Researcher: The target is cyclic pyranopterin monophosphate synthase: MSDLTHIDNKGRANMVDVSEKAVTKRTATARSIVYLPDVIMQQLTGGDIQTKKGAVFQTAIIAGIMAAKKTGELIPLCHPLGLDNCNIDIQVNDEDEVVILCTTTITAKTGIEMEALVGASVAALTIYDMCKAMSHDIVIKETKLIEKTGGKSDFRRDYQD

The starting minibinder is: MTVLELFRKAPPFLDPDVLRMFVENYARQAITNPGLYTEEDYKQLKELKKEYEKIVKKEEEKQ

Predicted starting complex, target first:
Amino acid sequence: MSDLTHIDNKGRANMVDVSEKAVTKRTATARSIVYLPDVIMQQLTGGDIQTKKGAVFQTAIIAGIMAAKKTGELIPLCHPLGLDNCNIDIQVNDEDEVVILCTTTITAKTGIEMEALVGASVAALTIYDMCKAMSHDIVIKETKLIEKTGGKSDFRRDYQD
Amino acid sequence: MTVLELFRKAPPFLDPDVLRMFVENYARQAITNPGLYTEEDYKQLKELKKEYEKIVKKEEEKQ
């Protein structure tokens, strides 16, 4: 739950609450994994999949960045935030899975893990949408938080595995 | 369709922050995988940077 939702009912707590919480550089990284059947993976050339509608991964990166920025419009209890950056990296692993990493950054008193999760999710949906004519067997396997830093407590998933 | 064509065809969703973040993202990927990007890919990056600079310049002129 966002700390911003705990403003008291006096309507004046903003200034005091904001001054009492540290403004820090905060990051969050989310991962989505998308399985693409061989008929689609055969279209991979030079780091991207090309279709008649365009480059799949490049389009997914734009869509994810747009979605991360619009998270406050999509998730009703998330406050709109001014992201400093959203970086989306898309790679294919040795098991024919598309691995999407979305890292968001902000300088603020609140975290941006939802923005990272939304960005990764929408990038995955965009890959699905652009490739779906080739197969009904595309699977978005997971979307999960990998790391967050700069808030009250840090979290990191893959270092412990 | 290229990413540049997408930005040109959909002006209502063209957001200077989205374009900046995408250009920075693309440039970072080109550095981390230099052997996988063609001369055309680098040309596209230069064109995207020019479009970004145009948008910033227009925003400054509104002040």

Modeller: Every structure and binding outcome here is computed, and none comes from a measurement.

Researcher: What happens with V to L at position 3, F to Q at position 22 and N to D at position 33 of the binder?

Modeller: The variant ranks worse than the start. Neither is placed confidently on the target, so contacts cannot explain the difference.

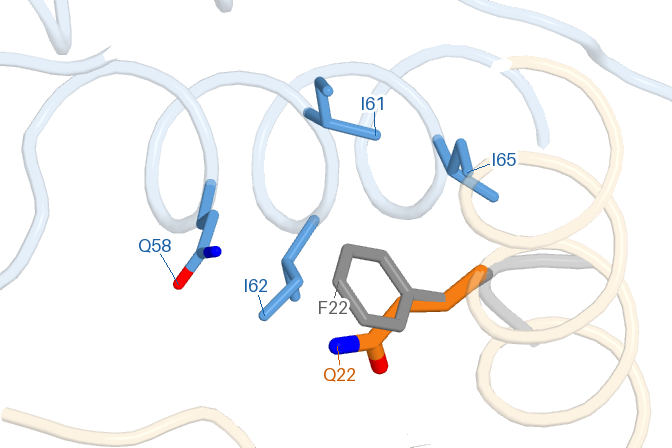
F to Q at binder position 22 beside target Q58, I61, I62 and I65, with the old side chain gray, the new one orange and target residues blue. Here and below, any dashes link polar atoms that lie close in one sampled model; a bond that most other predictions lack is treated as absent in the text.

Researcher: And M to L at position 1 with F to W at position 22?

Modeller: It ranks about level, so the start remains the running best. Binder W22 hydrogen-bonds to target Q58 and rests on I61 and I62 in the same helix, while binder L1 finds no lasting contact. An aromatic ring seems to suit this hydrophobic patch, though the pair brings no net gain.

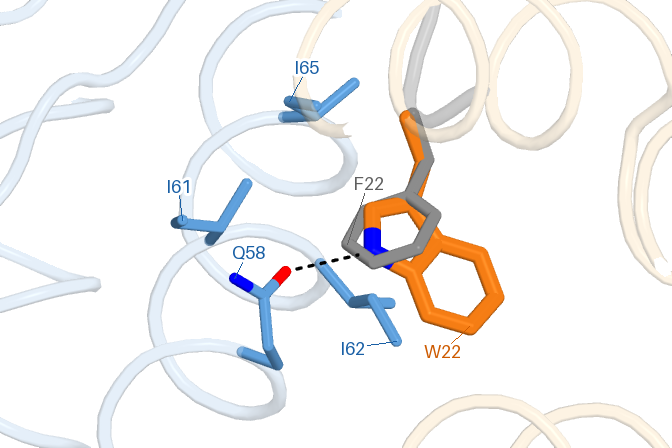
F to W at binder position 22, with target Q58, I61, I62 and I65.

Researcher: What about A to Y at position 10 and N to R at position 33?

Modeller: That is predicted to boost binding, and it becomes the running best. The binder now has a defined placement, with its R33 forming a salt bridge to target D89 and lying against target Q91. Binder Y10 has no consistent partner. The charge pair is a plausible cause, but neither substitution is tested alone.

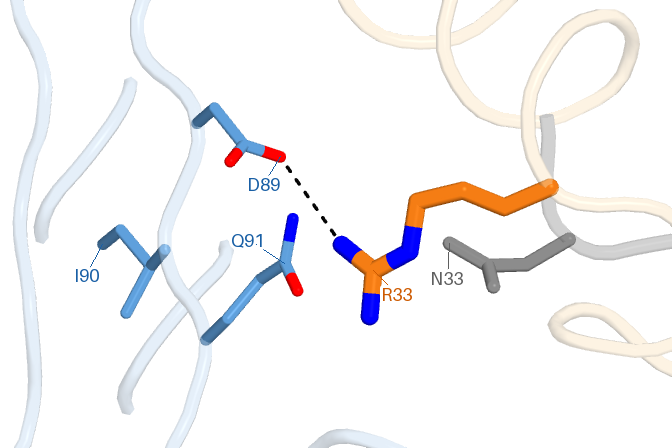
N to R at binder position 33, with target D89, I90 and Q91.

Researcher: From there, R to K at position 20 and F to I at position 22?

Modeller: The variant is inferior by the score and is dropped. In the running best, binder R20 hydrogen-bonds to the backbone of target D84, and binder F22 covers target Q58, I61 and I62. With the substitutions, the placement becomes uncertain. Lysine may miss that bond, or isoleucine may cover less than the ring does.

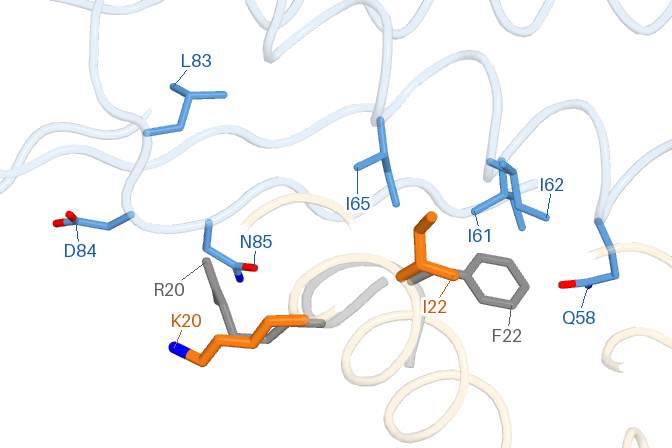
F to I at binder position 22 and R to K at position 20, with target residues including Q58, I61, I62 and D84.

Researcher: How do R to N at position 28 and I to K at position 31 fare?

Modeller: The predicted effect is neutral, and neither is kept. Binder R28 only grazes target N85 and N87, so asparagine probably gives up little by losing touch. Neither residue at position 31 holds a target contact.

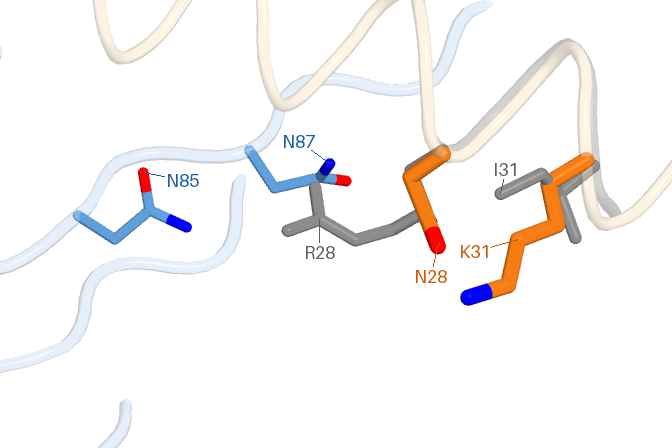
R to N at binder position 28 and I to K at position 31, with target N85 and N87.

Researcher: Suppose R to N at position 28 comes with D to P at position 15.

Modeller: That ranks far worse and is discarded. Binder D15 lies against target K69 and forms a salt bridge with it, whereas the variant cannot be placed reliably. Proline removes the charge and constrains the loop. It is the likelier culprit, since N28 is tolerated in the previous variant.

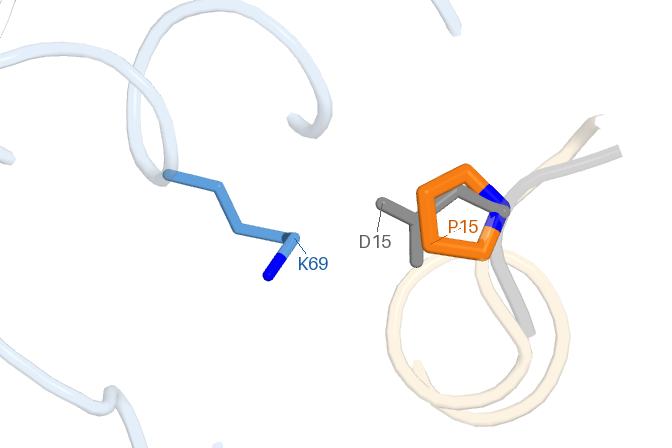
D to P at binder position 15, with target K69.

Researcher: And L to V at position 14, D to P at position 15 and K to E at position 43?

Modeller: By the model, this is less likely to bind, so the running best stands. The placement is again uncertain. Of the replaced binder residues, only D15 has a steady partner, target K69, which again casts suspicion on the proline.

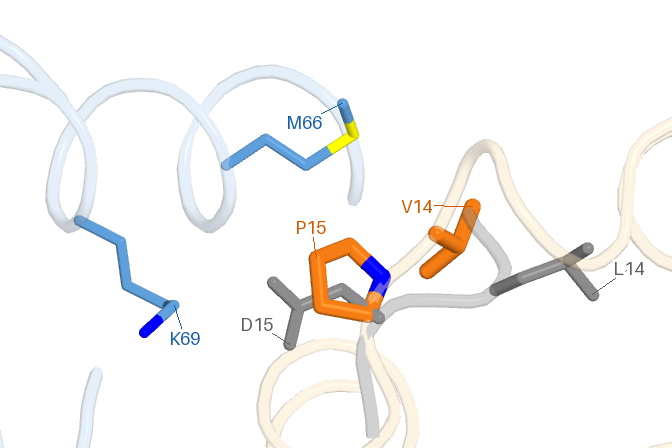
D to P at binder position 15 and L to V at position 14, with target M66 and K69.

Researcher: What of P to A at position 11, L to V at position 14 and R to N at position 28?

Modeller: This variant is superior by the score, and all three carry forward. Binder V14 settles against target M66, where leucine has no stable contact. Position 11 stays off the target, and binder N28 just brushes target N87. Elsewhere, binder V18 and N25 gain packing on target K69 and I61 respectively, and binder Q29 hydrogen-bonds to target Q58. The binder may be seated differently, though no single substitution can take the credit.

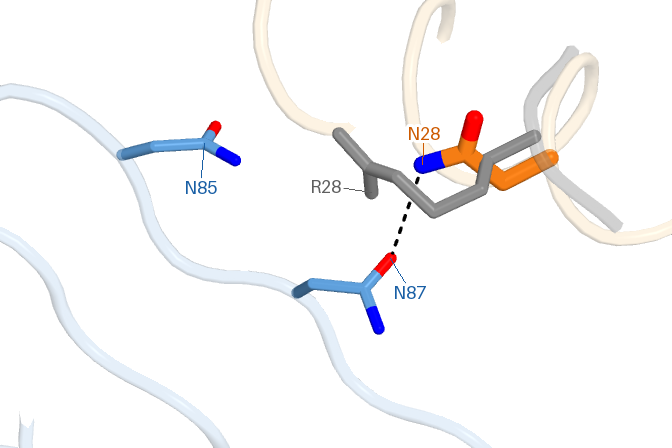
R to N at binder position 28, with target N85 and N87.

Researcher: Next, L to F at position 6, R to K at position 20 and L to H at position 36?

Modeller: The predicted effect is strongly negative, and none is kept. Binder F6 retains leucine's contacts with target Q58 and T59 and adds I62. But binder K20 loses the bond to the target's D84 backbone, and binder H36 leaves target G46 and G47. Binder D15, N25 and Y26 also lose packing, so losses across the interface appear to outweigh one local gain.

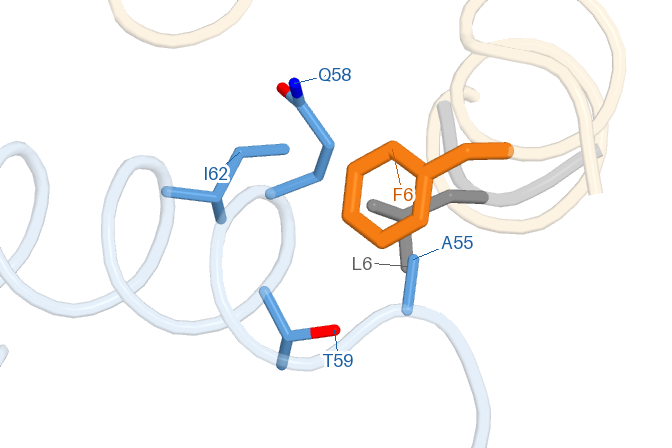
L to F at binder position 6, with target A55, Q58, T59 and I62.

Researcher: How about Y to F at position 26, Q to Y at position 29 and L to Y at position 36?

Modeller: They are predicted to diminish binding and are set aside. Binder Y29 reaches target I61 and hydrogen-bonds to the target's I90 backbone, but gives up glutamine's bond to target Q58. Binder F26 hardly meets Q58, against which tyrosine packs, and binder Y36 keeps target G47 but not G46. A looser hold on Q58 may be part of the cost.

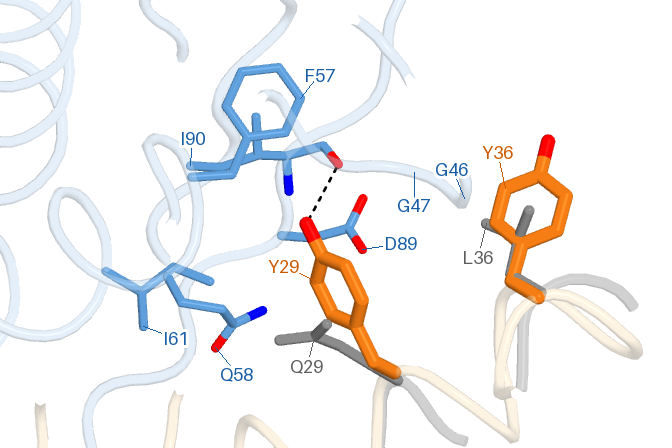
Q to Y at binder position 29 and L to Y at position 36, with target residues including G46, G47, Q58, I61 and I90.

Researcher: And V to A at position 14 with V to I at position 23?

Modeller: The ranking hardly moves, and the running best stays. Binder A14 nearly loses target M66, and position 23 remains out of contact. Binder Y10 picks up M66 and binder V3 meets target Q58, which may compensate.

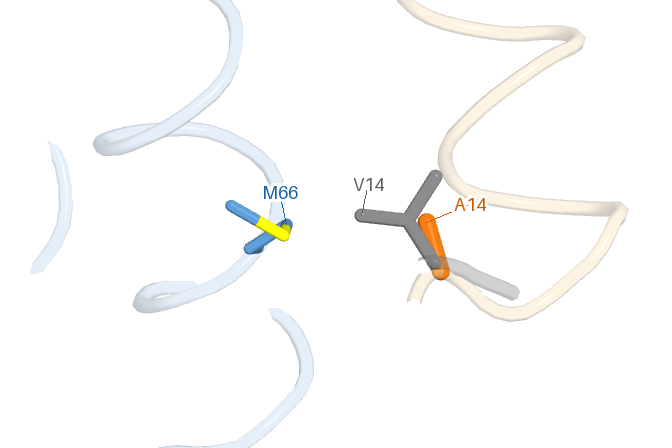
V to A at binder position 14, with target M66.

Researcher: What follows from Y to S at position 10 and D to S at position 15?

Modeller: The variant is far inferior by the score and is dropped. In the running best, binder Y10 rests on target I62 and binder D15 on target K69. With the serines, no dependable placement emerges. Serine offers neither a broad ring nor a negative charge, and either loss could matter.

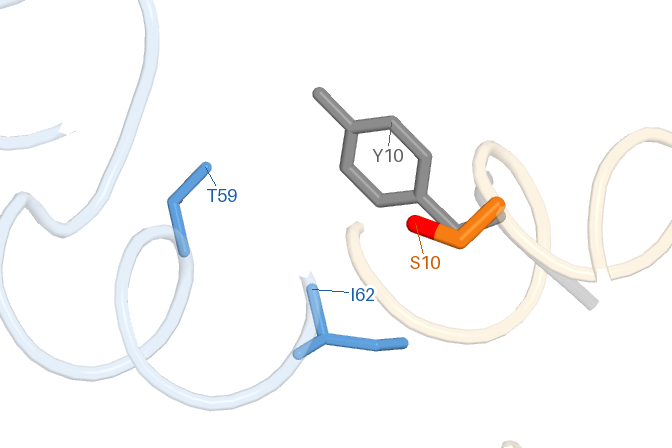
Y to S at binder position 10, with target T59 and I62.

Researcher: Consider L to I at position 6, D to M at position 17 and R to V at position 20.

Modeller: By the model, that is much less likely to bind, and nothing carries forward. Binder I6 keeps target Q58 but loses T59. Binder M17 still touches target K69 but cannot form aspartate's salt bridge, and binder V20 has no side-chain donor for the target's D84 backbone. The lost polar interactions probably contribute.

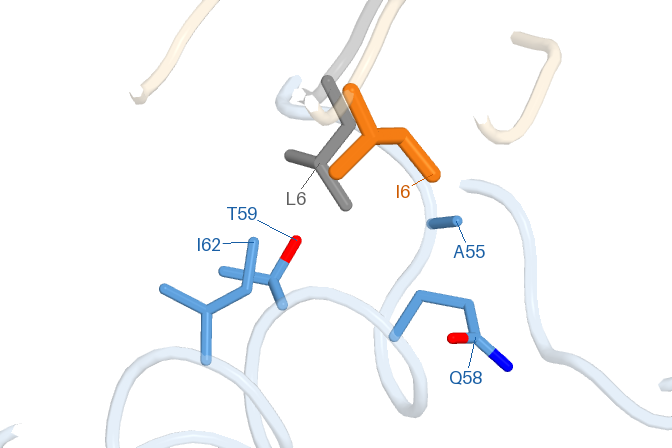
L to I at binder position 6, with target A55, Q58, T59 and I62.

Researcher: What about A to I at position 30 and Y to R at position 42?

Modeller: The variant ranks better and becomes the running best. Neither position has a steady target contact before or after, but binder N25 gains a hydrogen bond to the backbone of target C86. An indirect adjustment of the binder's helices is possible, though the contacts do not show how.

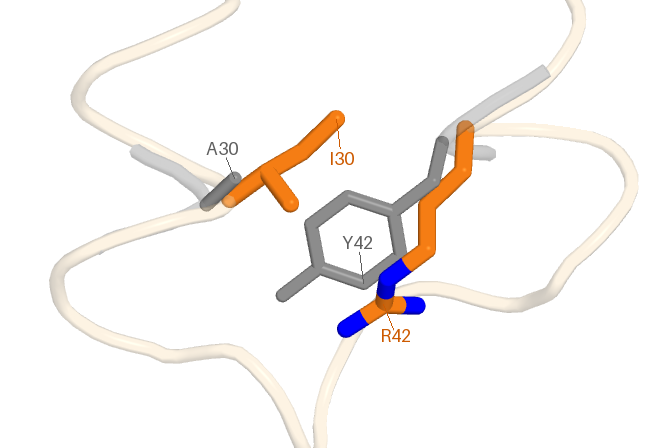
A to I at binder position 30 and Y to R at position 42, with no target residue near enough to draw.

Researcher: Then V to S at position 3 and N to L at position 25?

Modeller: These are predicted to diminish binding sharply and are not kept. Binder V3 only skims target Q58, but binder N25 packs against target I61 and N87 and hydrogen-bonds to the backbone of target C86 and I88. Leucine's side chain cannot make those bonds, which may be why the variant has no clear placement.

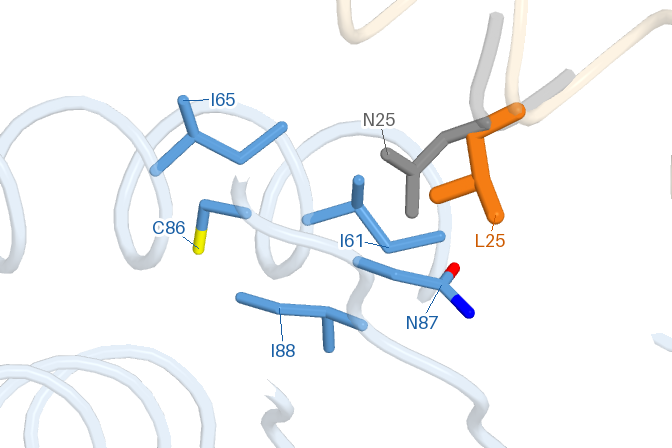
N to L at binder position 25, with target I61, I65, C86, N87 and I88.

Researcher: And M to R at position 1, V to E at position 18 and L to F at position 36?

Modeller: That ranks far worse, leaving the running best unchanged. Binder E18 keeps valine's contacts with target I65, M66 and K69 and adds a salt bridge to target K70. Position 1 stays marginal, and position 36 shifts from target G46 to G47. Binder D15 trades packing for a salt bridge with target K69, and binder V3 gains target Q58, but binder Y10 loses target I62 and binder F22 loses Q58. Placing a charge against hydrophobic residues may cost more than the salt bridges return.

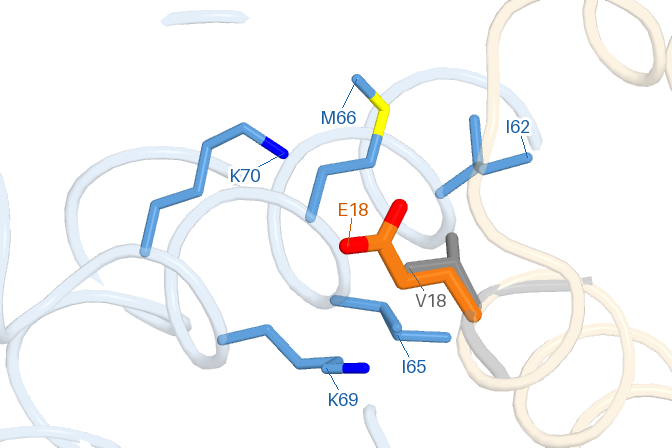
V to E at binder position 18, with target I62, I65, M66, K69 and K70.

Researcher: How do E to N at position 24 and V to Y at position 56 compare?

Modeller: They are about equal to the running best by the score and are not adopted. Position 24 still only grazes target N85, and position 56 stays clear. Binder N28 and R33 gain hydrogen bonds to target N87 and Q91 respectively, perhaps offsetting the bond binder N25 loses to target C86.

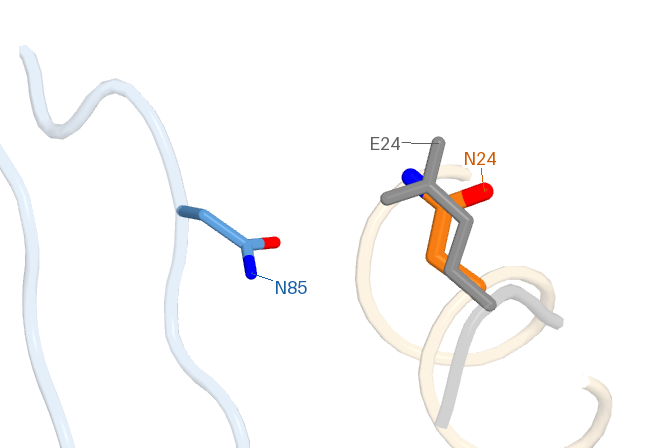
E to N at binder position 24, with target N85.

Researcher: And E to D at position 40 with K to E at position 54?

Modeller: Predicted binding is essentially unchanged, and neither is retained. Both lie in the binder's third helix, without a target partner before or after. Binder V3 gains packing on target Q58 and binder R33 a hydrogen bond to target Q91, while binder M21 loses target L83.

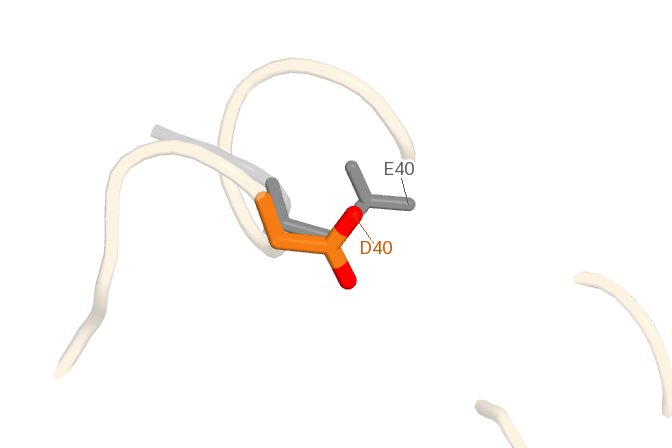
E to D at binder position 40, with no target residue near enough to draw.

Researcher: Which design is best overall?

Modeller: The one that ranks far better than the start and has a confidently predicted interface is: MTVLELFRKYAPFVDPDVLRMFVENYANQIITRPGLYTEEDRKQLKELKKEYEKIVKKEEEKQ

It carries A to Y at position 10, P to A at position 11, L to V at position 14, R to N at position 28, A to I at position 30, N to R at position 33 and Y to R at position 42.

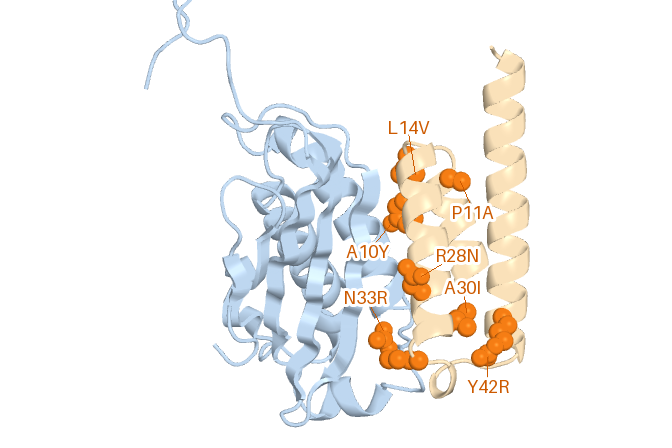
The whole final complex, with the target pale blue, the binder pale orange and side chains that differ from the start as orange spheres.

Researcher: What does this target want from a binder?

Modeller: The predictions favor hydrophobic and aromatic side chains along the target helix from Q58 to K69. Binder L6, Y10, F22 and Y26 cover the stretch from target Q58 to I62, while binder V14, V18 and M21 cover target I65, M66 and K69. Binder L36 rests on the target loop at G46.

They also favor specific polar partners. Binder N25 offers an amide to the backbone of target C86 and I88, binder R20 reaches the backbone of target D84, and binder Q29 bonds to target Q58. Acidic binder D15 and D17 meet target K69, and basic binder R33 pairs with target D89.

Because the substitutions come in groups, the warnings are inferences. On the binder, the predictions argue against proline at 15, serines at 10 and 15, a charge at 18, shorter side chains at 20, a nonaromatic residue at 22, and hydrophobic replacements at 17 or 25. They favor keeping these contacts intact over adding a new one at their expense.